# Side-chain replacements in an antibody Fv against SdhE

The target is the FAD assembly factor SdhE from Syntrophobacteraceae.

Target sequence (residues cited without a prefix): MATDKVHSPENEAIDRMRRRLRYLCRRRATQELELILSRFWEDHANELNEQDLVELEALLSLDDMDLLAMCLGQKPFPSSFRAELTRRLLPAHLIKP

Starting Fv (heavy chain H: and light chain L:, each numbered sequentially): VH: QVQLVQSGAEVKKPGASVKVSCKASGYIFEWHNMHWVRQAPGQGLEWMGYIDPDDGDTKYAQNFQDRVTMTRDTSISTAYMELSRLRSDDTAVYYCARQKGMFKVFPIAYWGQGTTVTVSS VL: DIVMSQSPSSLSASVGDRVTITCKSSQSLLNSLVNKNLLAWYQQKPGKSPKLLIYWAAIRASGVPDRFSGSGSGTDFTLTISSLQPEDFATYYCQQNYNLYTFGQGTKLEIK

Modelled complex:
Amino acid sequence: MATDKVHSPENEAIDRMRRRLRYLCRRRATQELELILSRFWEDHANELNEQDLVELEALLSLDDMDLLAMCLGQKPFPSSFRAELTRRLLPAHLIKP
Amino acid sequence: QVQLVQSGAEVKKPGASVKVSCKASGYIFEWHNMHWVRQAPGQGLEWMGYIDPDDGDTKYAQNFQDRVTMTRDTSISTAYMELSRLRSDDTAVYYCARQKGMFKVFPIAYWGQGTTVTVSS
Amino acid sequence: DIVMSQSPSSLSASVGDRVTITCKSSQSLLNSLVNKNLLAWYQQKPGKSPKLLIYWAAIRASGVPDRFSGSGSGTDFTLTISSLQPEDFATYYCQQNYNLYTFGQGTKLEIK
């Protein structure tokens, strides 16, 4: 249910983690990975629950060249990550719809 | 390239205190809990506690609660662990170690080189 | 307090052997908010700092060879080295972070 969060220390901590994860998405080794992760964040951030944020941080800790290859569909994501999350990291179509 | 560099070896007498420093680099210091773990000669790893560098909040293991103080100085990205009322069985290597992620569900991941503290009369 | 028990305390094995180390916790390590078992494995070589091998029971940390694997859930966990190499001589520790932090007592692996 998408409702306004009640003001609480836990909600403030999660919001702080969201801002930090957004920052990490924008500071990658390559501009292409930065663009992919920034678009992912803009498209999906409001849908991410705590489990998603935890797994996203684990994904962001991977080597940036490996992560870029995964996001480009050139290398599979590790199977330990949920496909529902990892599918959202695949890039938008490279050609006009 | 997370790096944790600890202060040098210390020799102390029983009843004294020791303060070990841990200078962090290669990441945003305030974003990750800093743990302290010790290891007596020939023994296993013993968790002492952590500090949240963002607000200075601490959690200590029960058996250190009344003797340990963990602090930090965010202006120089440095964490400190002070152990008071030292006894000979406090002789150990003391490690600082950063939590892997920002969420508490992540484990300890990046370790300093260790600081040998010897307590002898 | 969560007690972590490792077995065996020590073992000797030859290069190429499959080695299994177990860790048992006094209570479940499953964190229901994120659906992960909060169990990690560390390797420590003599005179060196510990190195994280496995976290959340089964996820290999970056740079860890694929011969290391973790499995288990709840209270029973296993570290497996599928083909032992000479550089794997070390002491191995499990650790829980479900409630605070507790290490197992360690398992010393010696190469025959």
């Amino acid at each position: 249910m998408a409702t306004d969060k009640v003001h609480s220390p836990e909600n403030e901590a999660i919001d702080r983690m969201r801002r930090r994860l957004r920052y990490l998405c924008r500071r990658r080794a390559t501009q292409e990975l930065e663009l992919i992760l920034s678009r992912f964040w803009e498209d999906h951030a409001n849908e991410l629950n705590e489990q998603d944020l935890v797994e996203l941080e684990a994904l962001l800790s991977l080597d940036d060249m490996d992560l870029l290859a995964m996001c480009l569909g050139q290398k599979p994501f590790p199977s330990s990550f949920r496909a529902e999350l990892t599918r959202r990291l695949l890039p938008a179509h490279l050609i006009k719809p | 390239q997370v790096q944790l560099v600890q202060s040098g070896a210390e020799v102390k007498k029983p009843g004294a205190s020791v303060k070990v420093s841990c200078k962090a680099s290669g990441y945003i210091f305030e974003w990750h809990n800093m743990h302290w773990v010790r290891q007596a000669p020939g023994q296993g790893l013993e968790w002492m506690g952590y500090i949240d560098p963002d607000d200075g909040d601490t959690k200590y293991a029960q058996n250190f609660q009344d003797r340990v103080t963990m602090t930090r100085d965010t202006s120089i990205s440095t964490a400190y662990m002070e152990l008071s009322r030292l006894r000979s069985d406090d002789t150990a290597v003391y490690y600082c170690a950063r939590q892997k992620g920002m969420f508490k569900v992540f484990p300890i991941a990046y370790w300093g080189q260790g600081t040998t503290v010897t307590v002898s009369s | 307090d969560i007690v972590m028990s490792q077995s065996p305390s020590s073992l000797s094995a030859s290069v190429g052997d499959r080695v299994t180390i177990t860790c048992k916790s006094s209570q479940s390590l499953l964190n229901s908010l994120v659906n992960k078992n909060l169990l990690a494995w560390y390797q420590q070589k003599p005179g060196k700092s510990p190195k994280l091998l496995i976290y959340w029971a089964a996820i290999r940390a970056s740079g860890v060879p694929d011969r290391f694997s973790g499995s288990g859930s709840g209270t029973d966990f296993t570290l497996t080295i599928s083909s032992l190499q000479p550089e794997d001589f070390a002491t191995y520790y499990c650790q829980q972070n479900y409630n605070l932090y507790t290490f197992g007592q360690g398992t010393k692996l010696e190469i025959k």

Nothing here has been tested at the bench, so all structures and effects on binding are a model's predictions.

1. What happens with H:Lys100Ser + H:Met102Arg + L:Leu33Phe, in CDR-H3 and CDR-L1? The set is predicted to destabilize the complex severely, and the starting design remains the current lead. H:Met102 originally rests against Met17, Arg20, Leu21 and Glu57, whereas H:Lys100 only grazes Ser61 and L:Leu33 only grazes Gln51. The variant cannot be placed reliably on the target. An arginine in a partly hydrophobic site beside Arg20 is a plausible problem, but this round does not separate the replacements.

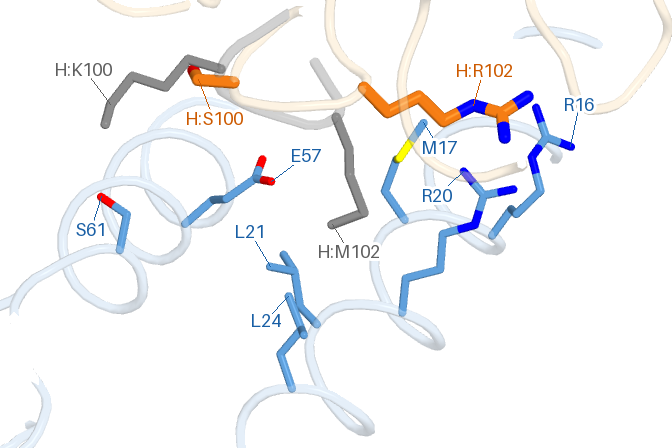
H:Met102Arg + H:Lys100Ser overlaid on the earlier design's pose near Arg16, Met17, Arg20, Leu21, Leu24, Glu57 and Ser61, with old side chains gray, new ones orange and target residues blue. These views use one predicted model apiece and draw its polar contacts as dashes; the discussion ignores those that don't recur across predictions.

2. How does H:Trp31Tyr + L:Tyr55Glu + L:Ile59Asn fare? It is predicted to bind worse and is set aside. In the current lead, H:Trp31 of CDR-H1 lies against Arg20, Tyr23 and Leu24, the framework residue L:Tyr55 brushes Ala58, and L:Ile59 of CDR-L2 meets Ser80. Each replacement gives up nonpolar surface, which may matter, though the variant's position is too uncertain to show new contacts.

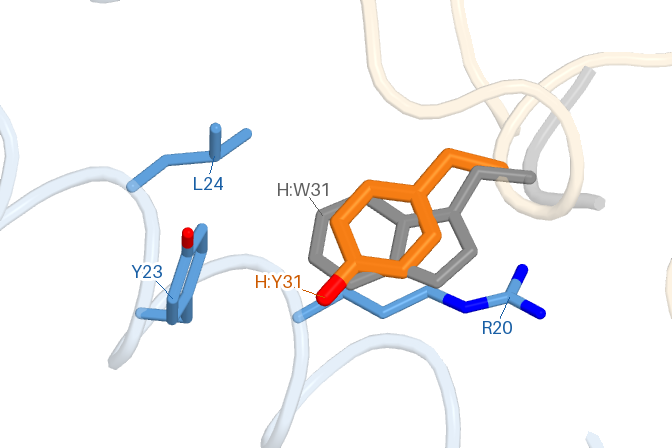
H:Trp31Tyr with the target's Arg20, Tyr23 and Leu24.

3. What does H:Gly101Thr do in CDR-H3? Predicted affinity falls sharply, so glycine stays. It makes only marginal contact with Glu57, and the threonine variant has no dependable binding geometry, so contacts do not explain the loss. The loop may need a backbone shape that favors glycine, or it may lack room for a branched side chain.

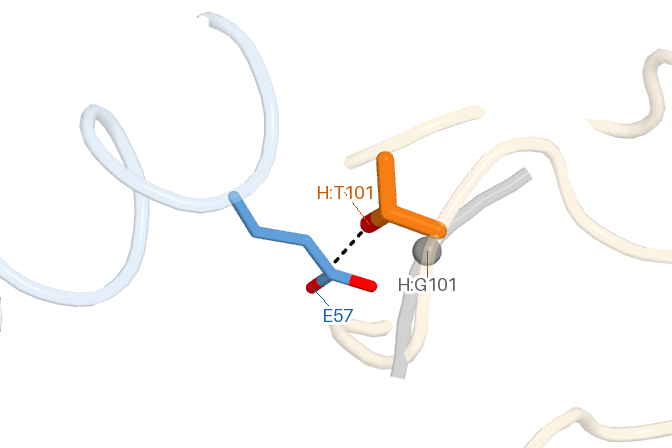
H:Gly101Thr beside the target's Glu57.

4. And H:Trp31Tyr by itself? It is predicted to be highly damaging and is dropped. With tyrosine, the model finds no convincing way to seat the antibody. The smaller ring probably cannot cover Arg20, Tyr23 and Leu24 as tryptophan does. Why the same replacement costs less alongside the others in round 2 is not apparent from the contacts.

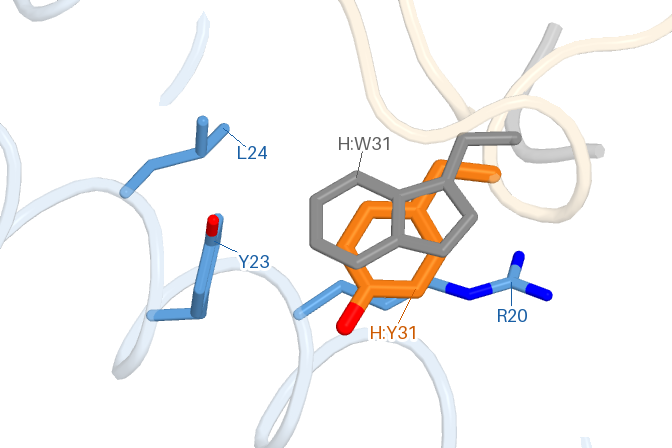
H:Trp31Tyr next to Arg20, Tyr23 and Leu24 of the target.

5. What comes of L:Val34Tyr in CDR-L1? The modelled interface improves, and this variant becomes the current lead. Valine touches just Val54. Tyrosine keeps that contact, extends over Glu50 and Gln51, and hydrogen-bonds to Glu50, while its backbone bonds to Gln51. Elsewhere, L:Ile59 picks up Phe81. The longer side chain seems to make fuller use of this target helix.

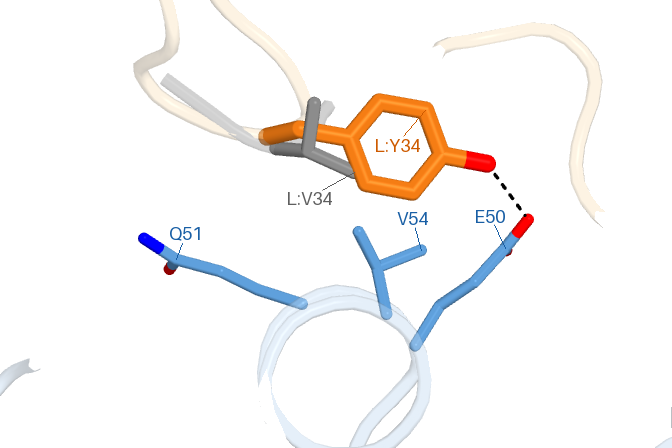
L:Val34Tyr with the target's Glu50, Gln51 and Val54.

6. What about L:Leu33Arg, one position along? Predicted affinity rises, and the arginine is carried forward. Leucine hardly reaches Glu50 and Gln51, but arginine forms a salt bridge with Glu50. A long, positive side chain evidently suits this acidic neighbor better than a hydrophobic one with little to rest on.

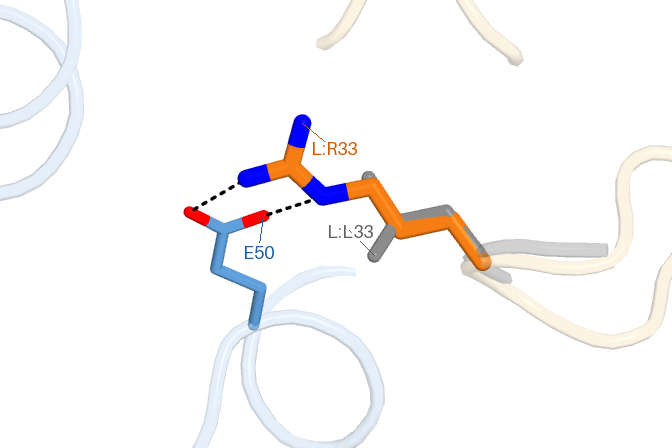
L:Leu33Arg beside the target's Glu50.

7. How does the complex respond to H:Asp54Tyr in CDR-H2? The modelled interface deteriorates, so aspartate is retained. Its negative charge pairs with Arg16 and Arg20, whereas tyrosine merely leans on Arg16. The added ring contact apparently does not repay the lost salt bridges.

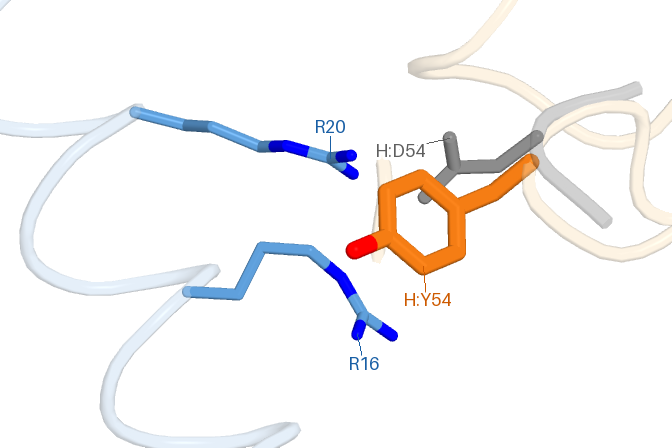
H:Asp54Tyr with the target's Arg16 and Arg20.

8. What is the effect of H:His32Tyr in CDR-H1? It is predicted to be advantageous and joins the current lead. Histidine skims Glu57, and tyrosine skims Leu24 as well. The larger ring may fill a little spare space, but contacts this faint do not account for the gain.

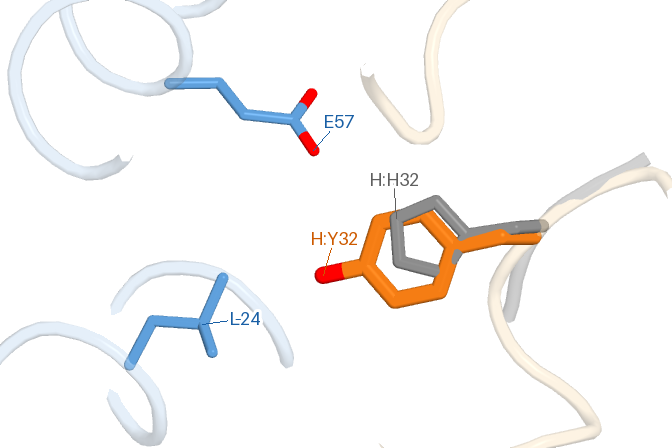
H:His32Tyr near the target's Leu24 and Glu57.

9. Where does H:Asn33Lys + H:Lys100Leu + L:Ile59Leu, spread over CDR-H1, CDR-H3 and CDR-L2, take the design? The combination is predicted to stabilize the complex, and all three are kept. H:Leu100 packs against Ser61, where the lysine had by now formed a hydrogen bond. L:Leu59 adds Pro78 to the existing contacts with Ser80 and Phe81, while neither residue at H:33 engages the target consistently. Beyond these sites, L:Lys36 gains a hydrogen bond to the Ser80 backbone and L:Ser62 meets the target's Leu62. A closer fit to the target's loops could be the reason, though no single replacement can take the credit.

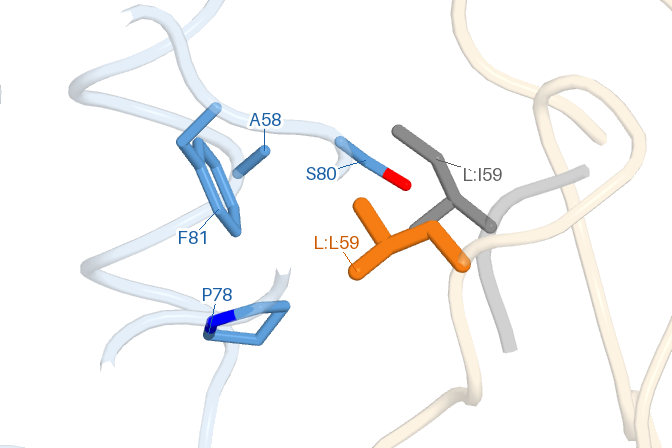
L:Ile59Leu among the target's Ala58, Pro78, Ser80 and Phe81.

10. What follows from L:Tyr34Val, which restores the starting residue? Predicted affinity is about level, and the current lead keeps tyrosine. Valine loses the Glu50 hydrogen bond and the Val54 contact, but now touches Glu50 and Gln51 and preserves the backbone bond to Gln51. The contrast with round 5 suggests that context matters: with L:Arg33 holding Glu50, tyrosine may have less to add.

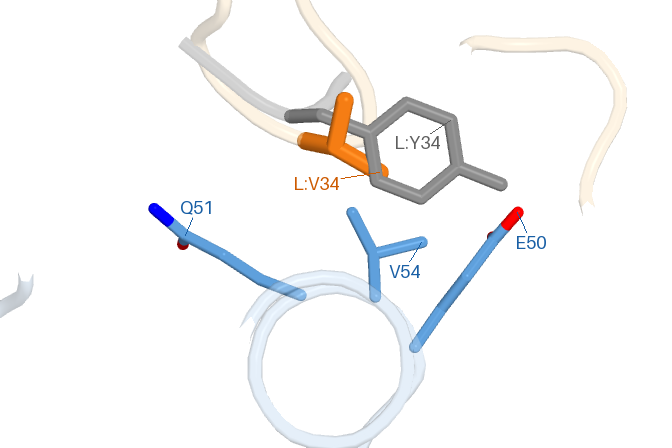
L:Tyr34Val with the target's Glu50, Gln51 and Val54.

11. How does L:Tyr34Phe compare? It is predicted to be tolerated, with no clear gain, and is not adopted. Phenylalanine maintains the packing against Glu50, Gln51 and Val54 and the backbone bond to Gln51. It lacks the hydroxyl that bonds to Glu50, so that bond appears to contribute little here.

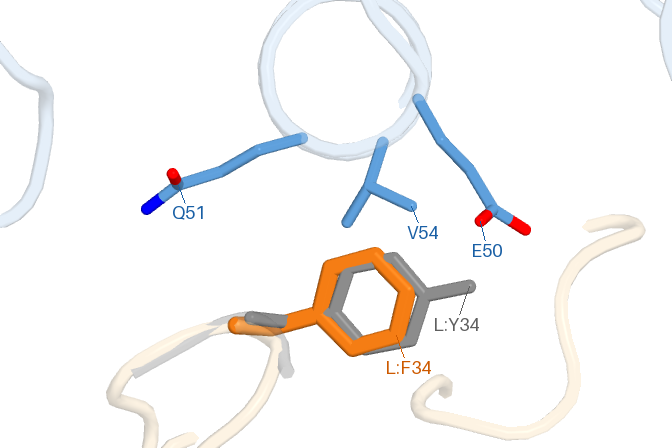
L:Tyr34Phe beside Glu50, Gln51 and Val54 of the target.

12. What does L:Ala58Tyr do in CDR-L2? Predicted binding is essentially unchanged, and alanine stays. The alanine just brushes Ser80, and tyrosine finds no lasting partner. L:Lys36 also loses its bond to the Ser80 backbone, and L:Leu59 its contact with Ser80, which suggests that these interactions carry little weight.

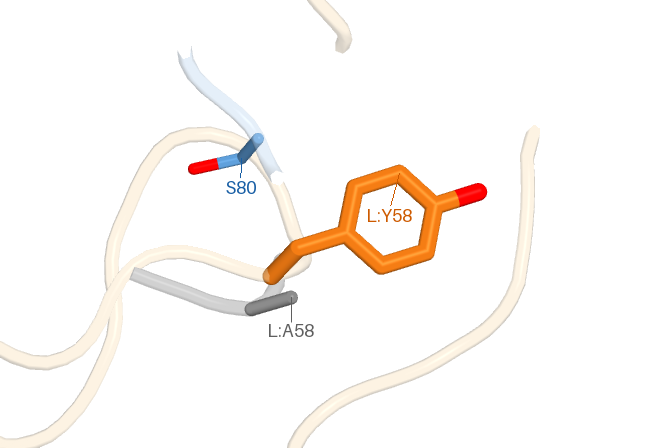
L:Ala58Tyr near the target's Ser80.

13. What results from H:Met102Arg + H:Phe103Asn + L:Trp56Leu, in CDR-H3 and CDR-L2? The variant is predicted to bind far worse and is discarded. H:Arg102 retains contact with Arg20 and the backbone bond to Glu57 but leaves Met17 and Leu21. H:Asn103 keeps Val54 while losing Met17 and Leu53. L:Leu56 scarcely reaches Ala58, where tryptophan covered both it and Val54. The disturbance spreads, as H:Trp31 loses Leu24, H:Asp54 its salt bridge to Arg20, and H:Val105 its contact with Val54. New contacts from L:Tyr55 to Ala58, Ser61 and Leu62 do not compensate. Lost hydrophobic packing is the likely cause, although each replacement's share is unknown.

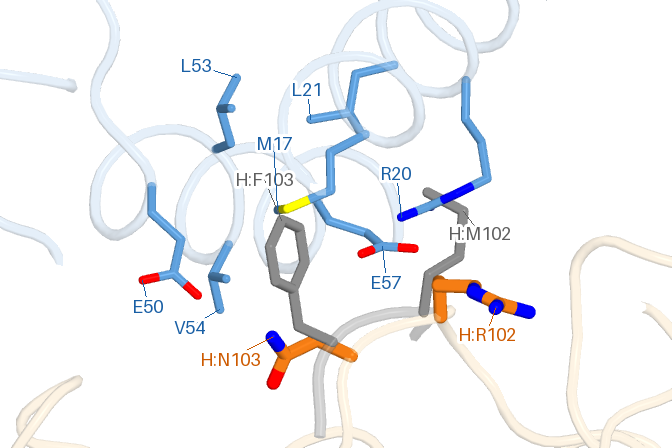
H:Met102Arg + H:Phe103Asn with the target's Met17, Arg20, Leu21, Glu50, Leu53, Val54 and Glu57.

14. How does H:Leu100Tyr + H:Phe106Tyr + L:Tyr34His, in CDR-H3 and CDR-L1, turn out? Predicted affinity falls, and the current lead stands. H:Tyr100 still rests on Ser61. H:Tyr106 stays against Glu57 and Ala58 but trades packing on Val54 for hydrogen bonds to the Val54 and Ala58 backbone. L:His34 keeps tyrosine's hydrogen bonds without its packing on Gln51, and L:Lys36 loses its bond to Ser80. Burying a hydroxyl at H:106 may cost more than the new bonds return, but that replacement is not tested alone.

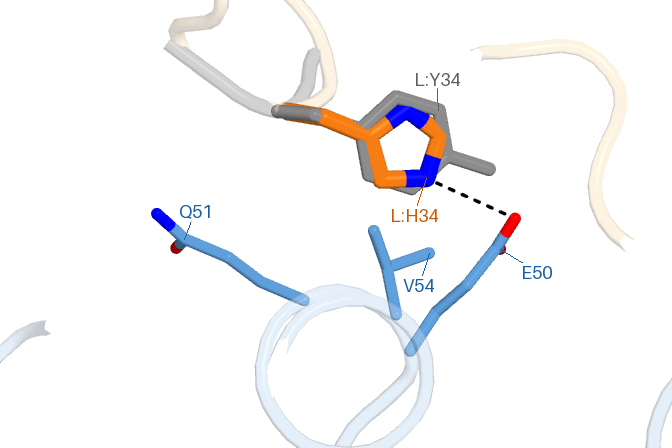
L:Tyr34His with the target's Glu50, Gln51 and Val54.

15. What happens with H:Met102Gln in CDR-H3? It is predicted to bind about equally well, and methionine remains. Glutamine gives up Leu21 but still lies against Met17, Arg20 and Glu57, keeps the backbone bond to Glu57, and adds side-chain hydrogen bonds to Arg20 and Glu57. Being neutral and similar in length to methionine, it plausibly offsets lost packing with polar contacts.

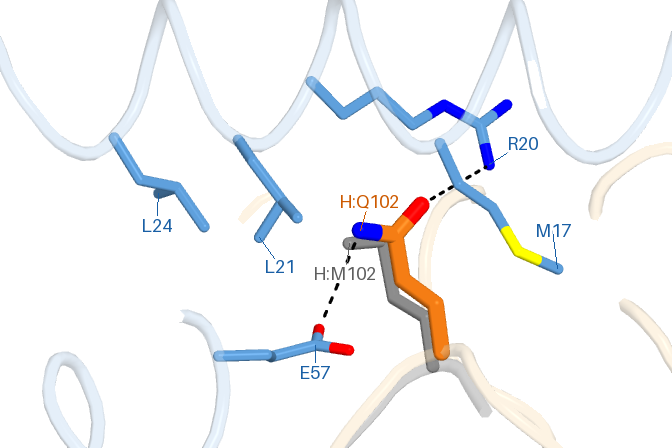
H:Met102Gln among the target's Met17, Arg20, Leu21, Leu24 and Glu57.

The best design overall comes from round 9 and carries H:His32Tyr + H:Asn33Lys + H:Lys100Leu + L:Leu33Arg + L:Val34Tyr + L:Ile59Leu. It is predicted to bind far better than the start, and its interface is modelled with confidence.

Final sequence: VH: QVQLVQSGAEVKKPGASVKVSCKASGYIFEWYKMHWVRQAPGQGLEWMGYIDPDDGDTKYAQNFQDRVTMTRDTSISTAYMELSRLRSDDTAVYYCARQLGMFKVFPIAYWGQGTTVTVSS VL: DIVMSQSPSSLSASVGDRVTITCKSSQSLLNSRYNKNLLAWYQQKPGKSPKLLIYWAALRASGVPDRFSGSGSGTDFTLTISSLQPEDFATYYCQQNYNLYTFGQGTKLEIK

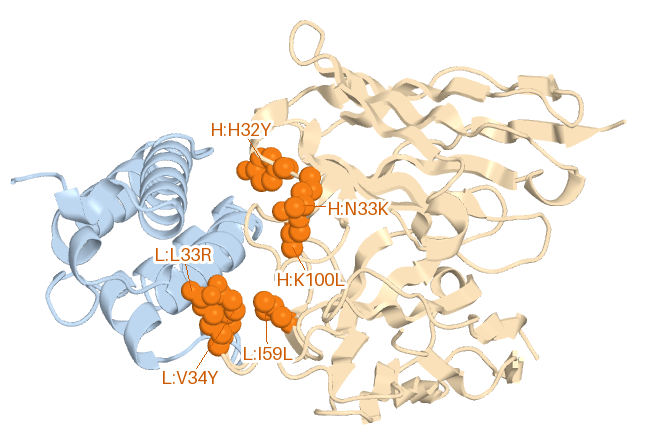
The whole final complex, with the target pale blue, the binder pale orange and side chains that differ from the start as orange spheres.

Against SdhE, the predictions favor broad nonpolar coverage of the target's helices. H:Trp31 spans Arg20, Tyr23 and Leu24, H:Phe103 meets Met17, Leu53 and Val54, and H:Val105, H:Phe106 and L:Trp56 gather around Val54. Of these, only H:Trp31 is probed alone, so the case for the others rests on contacts and combined replacements. At H:102, a flexible, neutral side chain such as methionine or glutamine fits.

Around that core, the predictions favor complementary charges: H:Asp54 facing Arg20, L:Arg33 facing Glu50 and (in the final model) Glu10, and L:Lys36 facing Glu55. They also favor tyrosine at H:32 and, as a group, lysine at H:33 with leucines at H:100 and L:59. In the final design L:34 is permissive, accepting tyrosine, phenylalanine or valine.

The changes they disfavor are shrinking H:Trp31 to tyrosine, swapping H:Gly101 for threonine, trading the charge of H:Asp54 for an aromatic ring, and making several core residues smaller or more polar at once.